# Mutating an antibody Fv against a WYL domain-containing protein

The target is a bacterial WYL domain-containing protein.

Target sequence: MVHLKVRFNRRAAFRVYDELNTNITEDEDGNLYTEIEIPNDYNLYNYVFFFGDLVEVLEPEEIRIKIKKMINKIAQKYIT

Starting Fv, numbered sequentially along each chain: VH: EVQLQESGPSLVKPSQTLSLTCSVTGDSVTRLRWSWIRKFPGNKLEYMGYIGRKGKTLYHPSLKSRISITRDTSKNQYYLQLNSVTTEDTATYYCASLHHDVWGAGTTVTVSS VL: DIVLTQSPATLSVTPGDSVSLSCRASQSIDHFLHWYQQKSHESPRLLIKYVKFLMSGIPSRFSGSGSGTDFTLSINSVETEDFGMYFCQQSETKLVTFGGGTKLEIK

All structures and binding effects here are computed, and only experiments could confirm them.

## Round 1

The mutations are heavy-chain Arg33 to Ser and Gly55 to His, with light-chain Gln89 to Trp and Glu92 to Trp. Arg33 and Glu92 form salt bridges with target Glu26 and Arg11, respectively, while Gly55 and Gln89 graze target Glu28 and Phe14.

Judged against the starting design, the variant's predicted hold on the target is far looser. No reliable pose emerges. Removing the charge pairs is a plausible cause, but no mutation can be singled out.

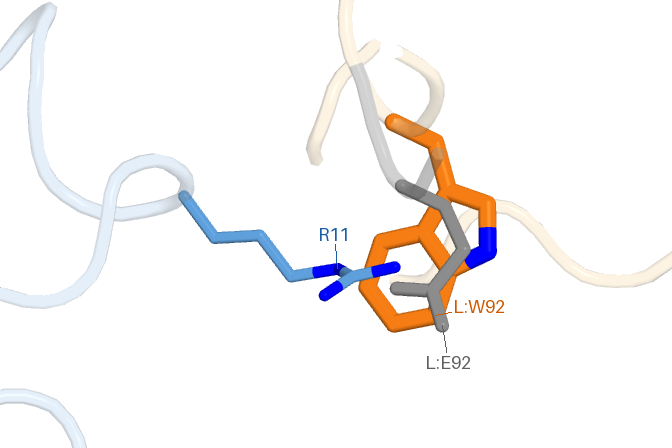
Light-chain Glu92 to Trp beside target Arg11, with the old side chain gray, the new one orange and the target blue. These views use one predicted model apiece and draw its polar contacts as dashes; a bond that most other predictions lack is treated as absent in the text.

## Round 2

Heavy-chain Gly52 to Asn accompanies light-chain Phe32 to Tyr, Tyr50 to Arg and Phe53 to Gly. Tyr50 hydrogen-bonds to the target backbone from Arg11 through Arg15, and Phe32 rests against target Arg11 and Leu54. Gly52 and Phe53 skim target Glu28 and Arg15.

For this variant, predicted affinity relative to the running best falls sharply, so the starting design stays. The binder cannot be placed confidently, though losing Tyr50's fit against the helix may contribute.

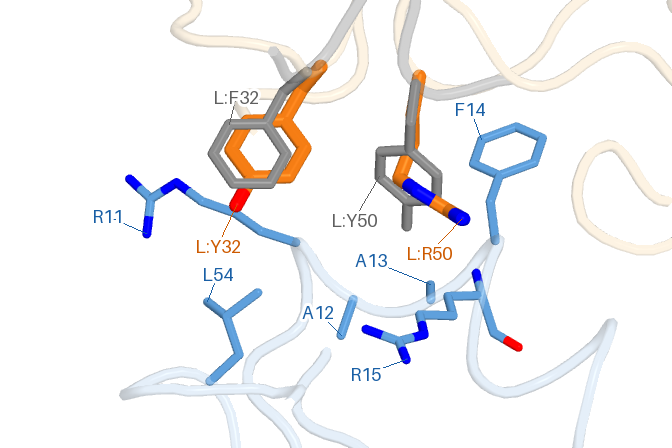
Light-chain Tyr50 to Arg and Phe32 to Tyr, with target Arg11 through Arg15 and Leu54.

## Round 3

Heavy-chain Gly52 to Tyr adds a ring in CDR-H2, where the glycine only brushes target Glu28.

The change helps predicted binding and becomes the running best. Tyr52 lies against target Glu26 and hydrogen-bonds to its backbone, and heavy-chain Lys56 gains a salt bridge to target Glu28. These gains apparently outweigh the contacts that heavy-chain Arg53 and Lys54 lose with those acidic residues.

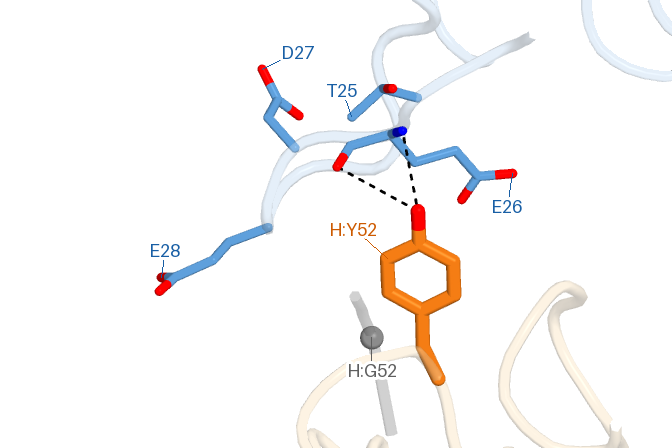
Heavy-chain Gly52 to Tyr, with target Thr25 through Glu28.

## Round 4

Light-chain His34 to Val replaces a CDR-L1 ring that sits against target Phe14.

With valine tried here, binding drops steeply, per the model. There is no trustworthy pose to inspect, but the shorter side chain may leave a gap beside target Phe14.

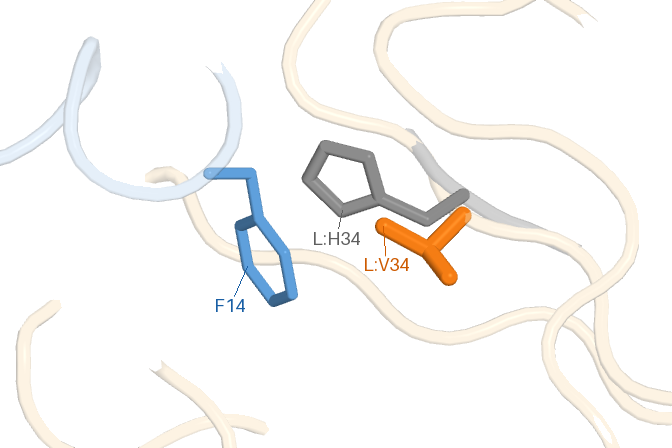
Light-chain His34 to Val beside target Phe14, with the variant laid onto the earlier design's pose.

## Round 5

The heavy-chain mutations are Tyr52 to Ser, Arg53 to Lys, Lys54 to Arg and His99 to Tyr. Beforehand, Tyr52 engages target Glu26, Arg53 grazes target Thr25, Lys54 has no steady partner, and His99 in CDR-H3 contacts target Ala13, Phe14 and Tyr17.

Once these are introduced, the Fv becomes a tighter binder in the prediction, and all four carry forward. Ser52 scarcely reaches target Glu26, but Lys53 lies along target Glu26 and Tyr17, hydrogen-bonding to Tyr17 and the Ile24 backbone. Arg54 meets target Asp27 and forms a salt bridge with Glu28. Tyr99 keeps the histidine's partners, and light-chain Ser91 gains contact with target Phe14. A better fit of basic side chains to the acidic stretch may explain the gain, though no mutation is isolated.

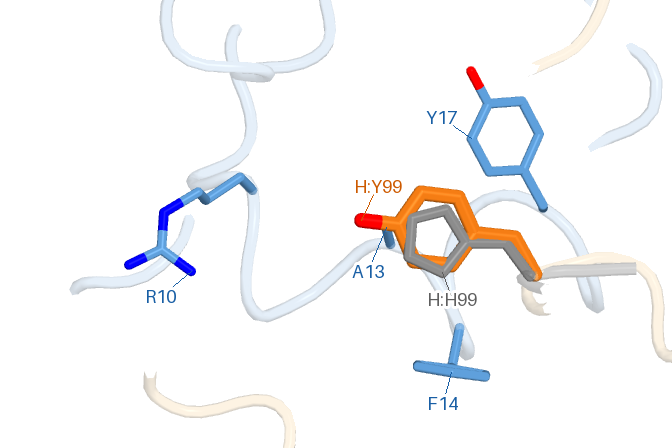
Heavy-chain His99 to Tyr, with target Arg10, Ala13, Phe14 and Tyr17.

## Round 6

Heavy-chain Lys56 to Tyr joins light-chain Phe32 to Tyr, Phe53 to Trp and Thr93 to Asp. Lys56 and Thr93 lightly touch target Glu28 and Arg10. Phe32 contacts target Arg11 and Leu54, and Phe53 leans on target Arg15.

Judged against the running best, the variant's computed hold is looser. Tyr56 and Asp93 engage their partners more closely, but Tyr32 loses target Leu54 and Trp53 shifts to target Phe50. Heavy-chain Leu98 and light-chain Lys49 also leave target Phe14. The new contacts may not repay this lost packing.

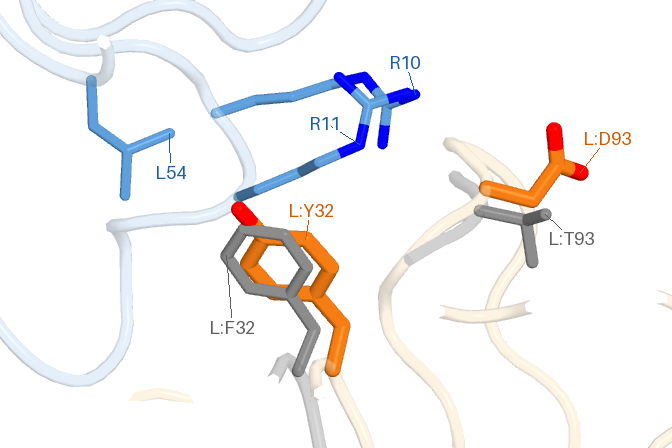
Light-chain Phe32 to Tyr and Thr93 to Asp, with target Arg10, Arg11 and Leu54.

## Round 7

Heavy-chain Lys56 to Asp reverses a CDR-H2 charge that now only skims target Glu28.

For this variant, predicted affinity stays about level, and the running best keeps lysine. Asp56 is just as marginal a contact, which suggests that charge matters little here. Light-chain Lys49 and Ser91 slip off target Phe14 without evident cost.

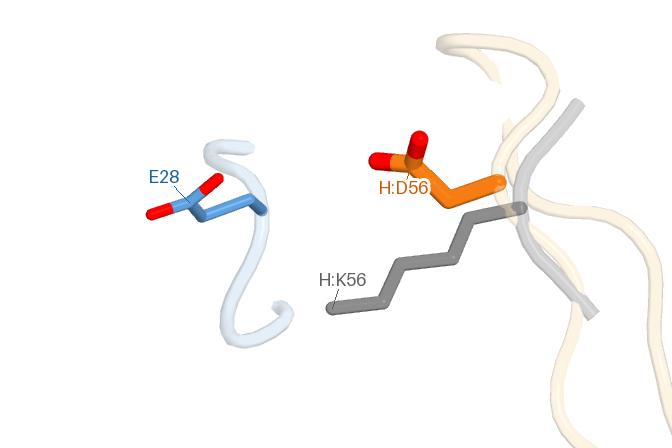
Heavy-chain Lys56 to Asp beside target Glu28.

## Round 8

Light-chain Lys49 to Tyr alters a framework residue that lies against target Phe14, Arg15 and Asp18, forming a salt bridge with the aspartate.

The change hurts predicted binding badly. Tyr49 keeps those neighbors but offers target Asp18 only a neutral hydrogen bond, and heavy-chain Lys53, Arg54 and Leu98 each lose some packing. The missing charge pair probably matters, and the ring's bulk may also shift the interface.

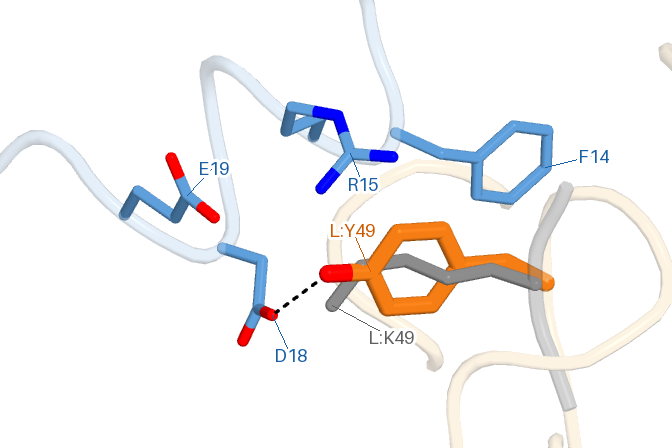
Light-chain Lys49 to Tyr, with target Phe14, Arg15, Asp18 and Glu19.

## Round 9

Light-chain Val96 to Phe enlarges a CDR-L3 residue that has no consistent target contact.

With phenylalanine tried here, binding rises, per the model, giving a new running best. Phe96 reaches target Phe14, while light-chain Leu46 loses touch with it. The larger, nonpolar ring likely fills space that valine leaves open.

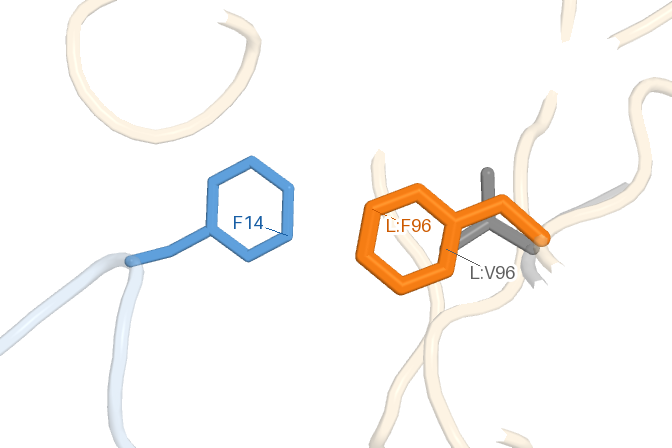
Light-chain Val96 to Phe beside target Phe14.

## Round 10

Heavy-chain Lys56 to Asp returns, now alongside light-chain Phe96. The lysine still only grazes target Glu28.

Once aspartate is introduced, the Fv is predicted to bind neither appreciably tighter nor weaker, and the mutation is set aside. Asp56 remains at the fringe, again suggesting a tolerant position. Elsewhere, light-chain Leu46 regains target Phe14 and light-chain Lys49 loses target Arg15.

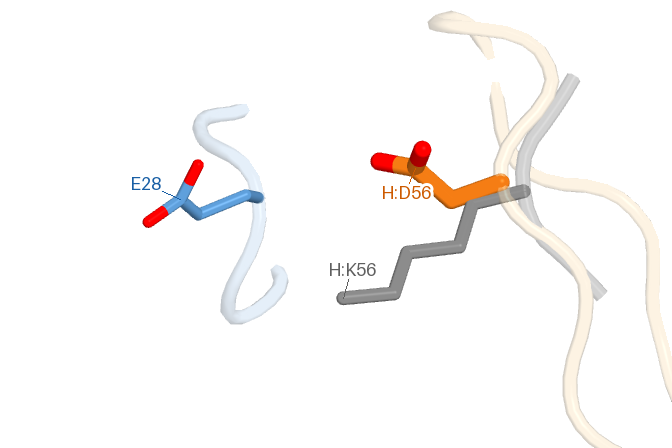
Heavy-chain Lys56 to Asp, with target Glu28.

## Round 11

Heavy-chain Arg33 to Tyr and Arg54 to Tyr come with light-chain Phe32 to Tyr and Tyr50 to Phe. Arg33 pairs with target Glu26, and Arg54 contacts target Asp27 and Glu28. Phe32 touches target Arg11 and Leu54, while Tyr50 hydrogen-bonds to the target helix.

Judged against the running best, the variant's modelled hold is much looser. The new rings all find packing, but the Glu26 salt bridge and Tyr50's hydrogen bonds vanish, as does the bond from heavy-chain Lys53 to target Tyr17. Packing seems a poor substitute for these polar contacts, although their separate costs are unresolved.

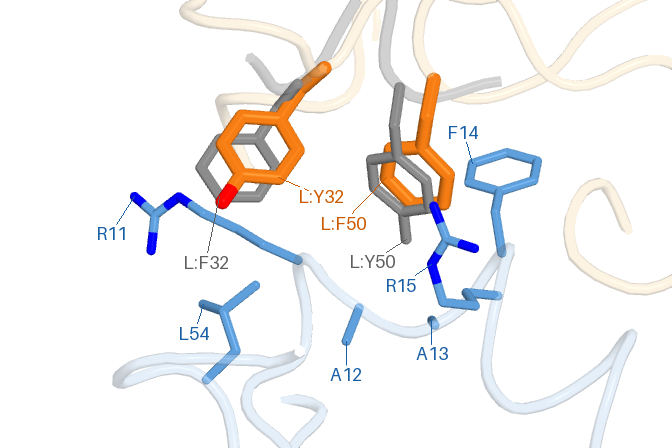
Light-chain Tyr50 to Phe and Phe32 to Tyr, with target Arg11 through Arg15 and Leu54.

## Round 12

Light-chain Tyr50 to Phe now comes alone. This CDR-L2 tyrosine hydrogen-bonds to the target backbone from Arg11 through Arg15 and rests on Ala12, Phe14 and Arg15.

For this variant, expected affinity relative to the running best falls. Phe50 retains the packing without the hydrogen bonds, which points to the hydroxyl as valuable. The drop is smaller than in round 11, suggesting that the other mutations there add to the cost.

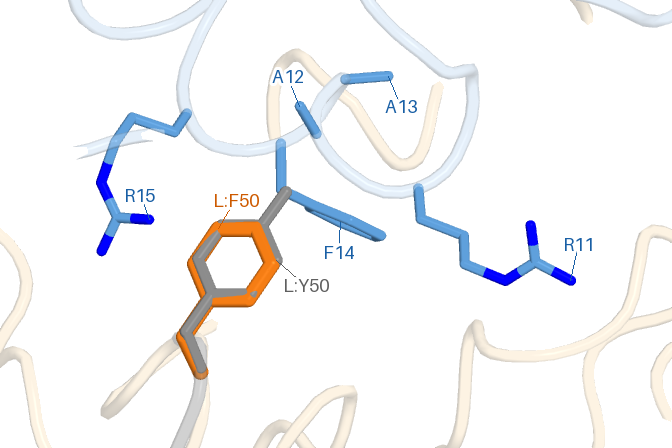
Light-chain Tyr50 to Phe, with target Arg11 through Arg15.

## Round 13

Light-chain Tyr50 to His puts a smaller polar ring where tyrosine bonds along the target helix.

The change hurts computed binding. His50 contacts target Ala12 and Arg15 but hydrogen-bonds only to the Arg11 backbone. It is probably too short to reproduce tyrosine's interactions, and added contacts from light-chain Leu46 and Met55 do not compensate.

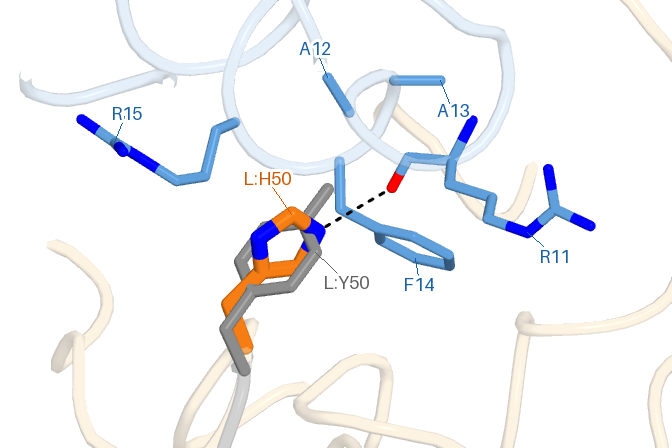
Light-chain Tyr50 to His, with target Arg11 through Arg15.

## Round 14

Heavy-chain Leu98 to Asn changes a CDR-H3 residue that presses against target Phe14.

With asparagine tried here, binding drops, per the model. Asn98 hardly meets that ring, and light-chain Lys49 loses its packing with target Phe14 and Arg15. A polar amide likely suits this aromatic surface less well than leucine does.

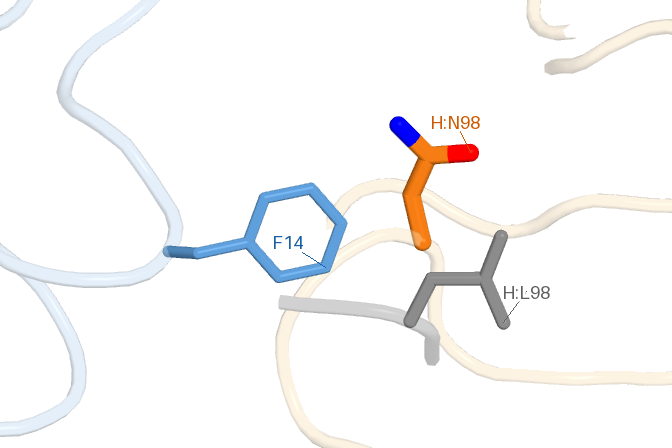
Heavy-chain Leu98 to Asn beside target Phe14.

## Round 15

Light-chain Tyr50 to Ile places a branched aliphatic side chain where tyrosine engages target Arg11 through Arg15.

Once isoleucine is introduced, the Fv becomes a weaker binder in the prediction. Ile50 touches only target Arg15, and light-chain Phe53 and Glu92 lose contacts with the helix. As with phenylalanine and histidine, lost hydrogen bonding to the target backbone is a likely cause.

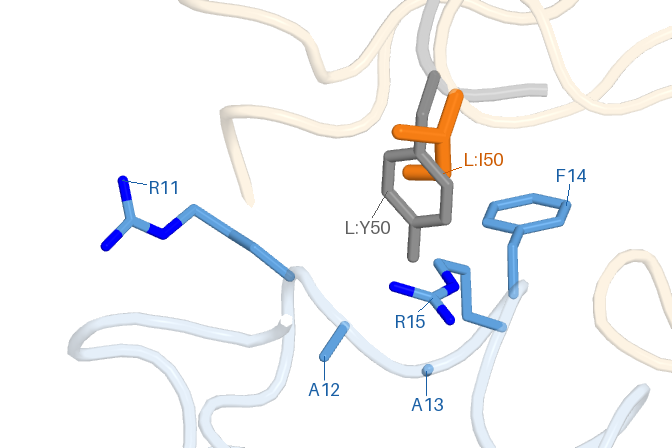
Light-chain Tyr50 to Ile, with target Arg11 through Arg15.

## Round 16

Light-chain Ser91 to Tyr enlarges a CDR-L3 residue already touching target Phe14.

Judged against the running best, the variant's predicted hold is looser. Tyr91 contacts target Arg11 as well as Phe14, but light-chain Tyr50 loses its bond to the Arg11 backbone and light-chain Lys49 loses packing. The ring may crowd neighbors that are already well placed.

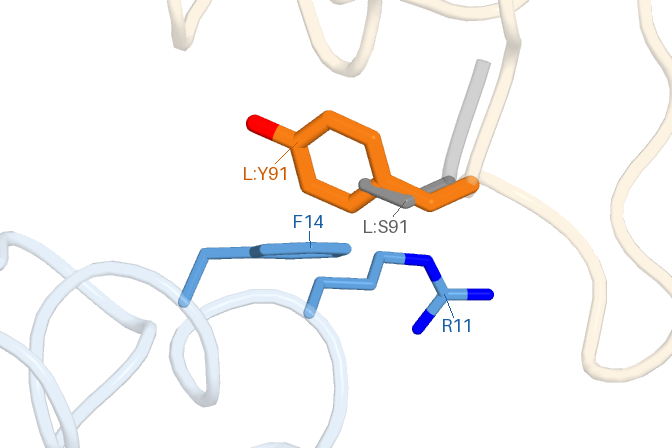
Light-chain Ser91 to Tyr, with target Arg11 and Phe14.

## Round 17

Heavy-chain Arg33 to Leu and Ser52 to Ile accompany light-chain Lys49 to Gln and Ser91 to Asp. Arg33 and Lys49 form salt bridges with target Glu26 and Asp18, Ser52 brushes target Glu26, and Ser91 contacts target Phe14.

For this variant, computed affinity relative to the running best falls steeply. Leu33 and Gln49 make only faint contact, and light-chain Phe96 leaves target Phe14. Ile52 reaches target Glu28 and the Asp91 backbone bonds to target Arg10. The lost salt bridges plausibly outweigh these gains, but the mutations' effects cannot be separated.

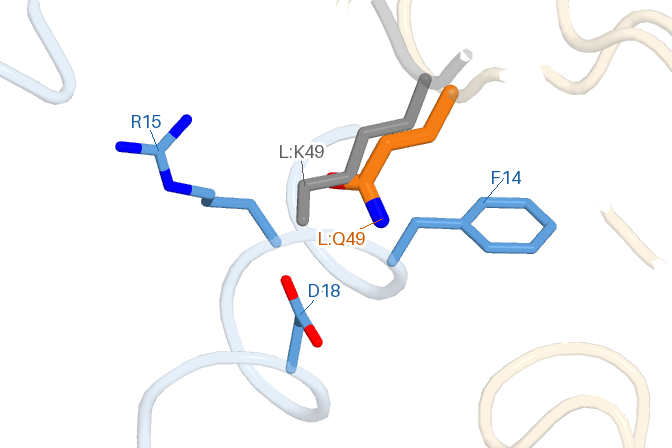
Light-chain Lys49 to Gln, with target Phe14, Arg15 and Asp18.

## The resulting design

The overall best comes from round 9: VH: EVQLQESGPSLVKPSQTLSLTCSVTGDSVTRLRWSWIRKFPGNKLEYMGYISKRGKTLYHPSLKSRISITRDTSKNQYYLQLNSVTTEDTATYYCASLYHDVWGAGTTVTVSS VL: DIVLTQSPATLSVTPGDSVSLSCRASQSIDHFLHWYQQKSHESPRLLIKYVKFLMSGIPSRFSGSGSGTDFTLSINSVETEDFGMYFCQQSETKLFTFGGGTKLEIK

It carries heavy-chain Gly52 to Ser, Arg53 to Lys, Lys54 to Arg and His99 to Tyr, plus light-chain Val96 to Phe. It is predicted to bind far better than the start, with a confidently modelled interface.

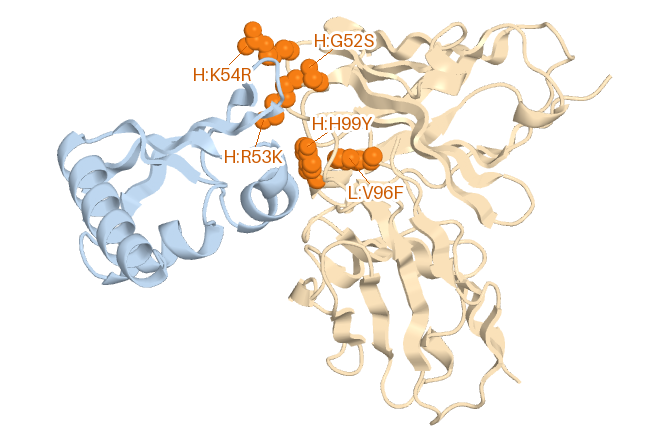
The whole final complex, with the target pale blue, the binder pale orange and side chains that differ from the start as orange spheres.

## What this target wants

The predictions favor surrounding target Phe14 with rings and nonpolar side chains: light-chain His34 and Phe96, and heavy-chain Leu98 and Tyr99. Light-chain position 91 does better as serine than as tyrosine. At light-chain position 50, tyrosine outperforms every alternative tried, probably because it combines ring packing with hydrogen bonds to the helix backbone.

Around this core, the favored design matches charges. Light-chain Lys49, Glu92 and Lys94 pair with target Asp18, Arg11 and Asp29, respectively. Heavy-chain Arg33, Lys53 and Arg54 face the target's acidic Glu26 to Glu28 stretch, whereas heavy-chain position 56 accepts either charge.

The predictions argue against trading salt bridges for neutral contacts, shrinking or making more polar the side chains around target Phe14, and adding bulk that displaces established contacts.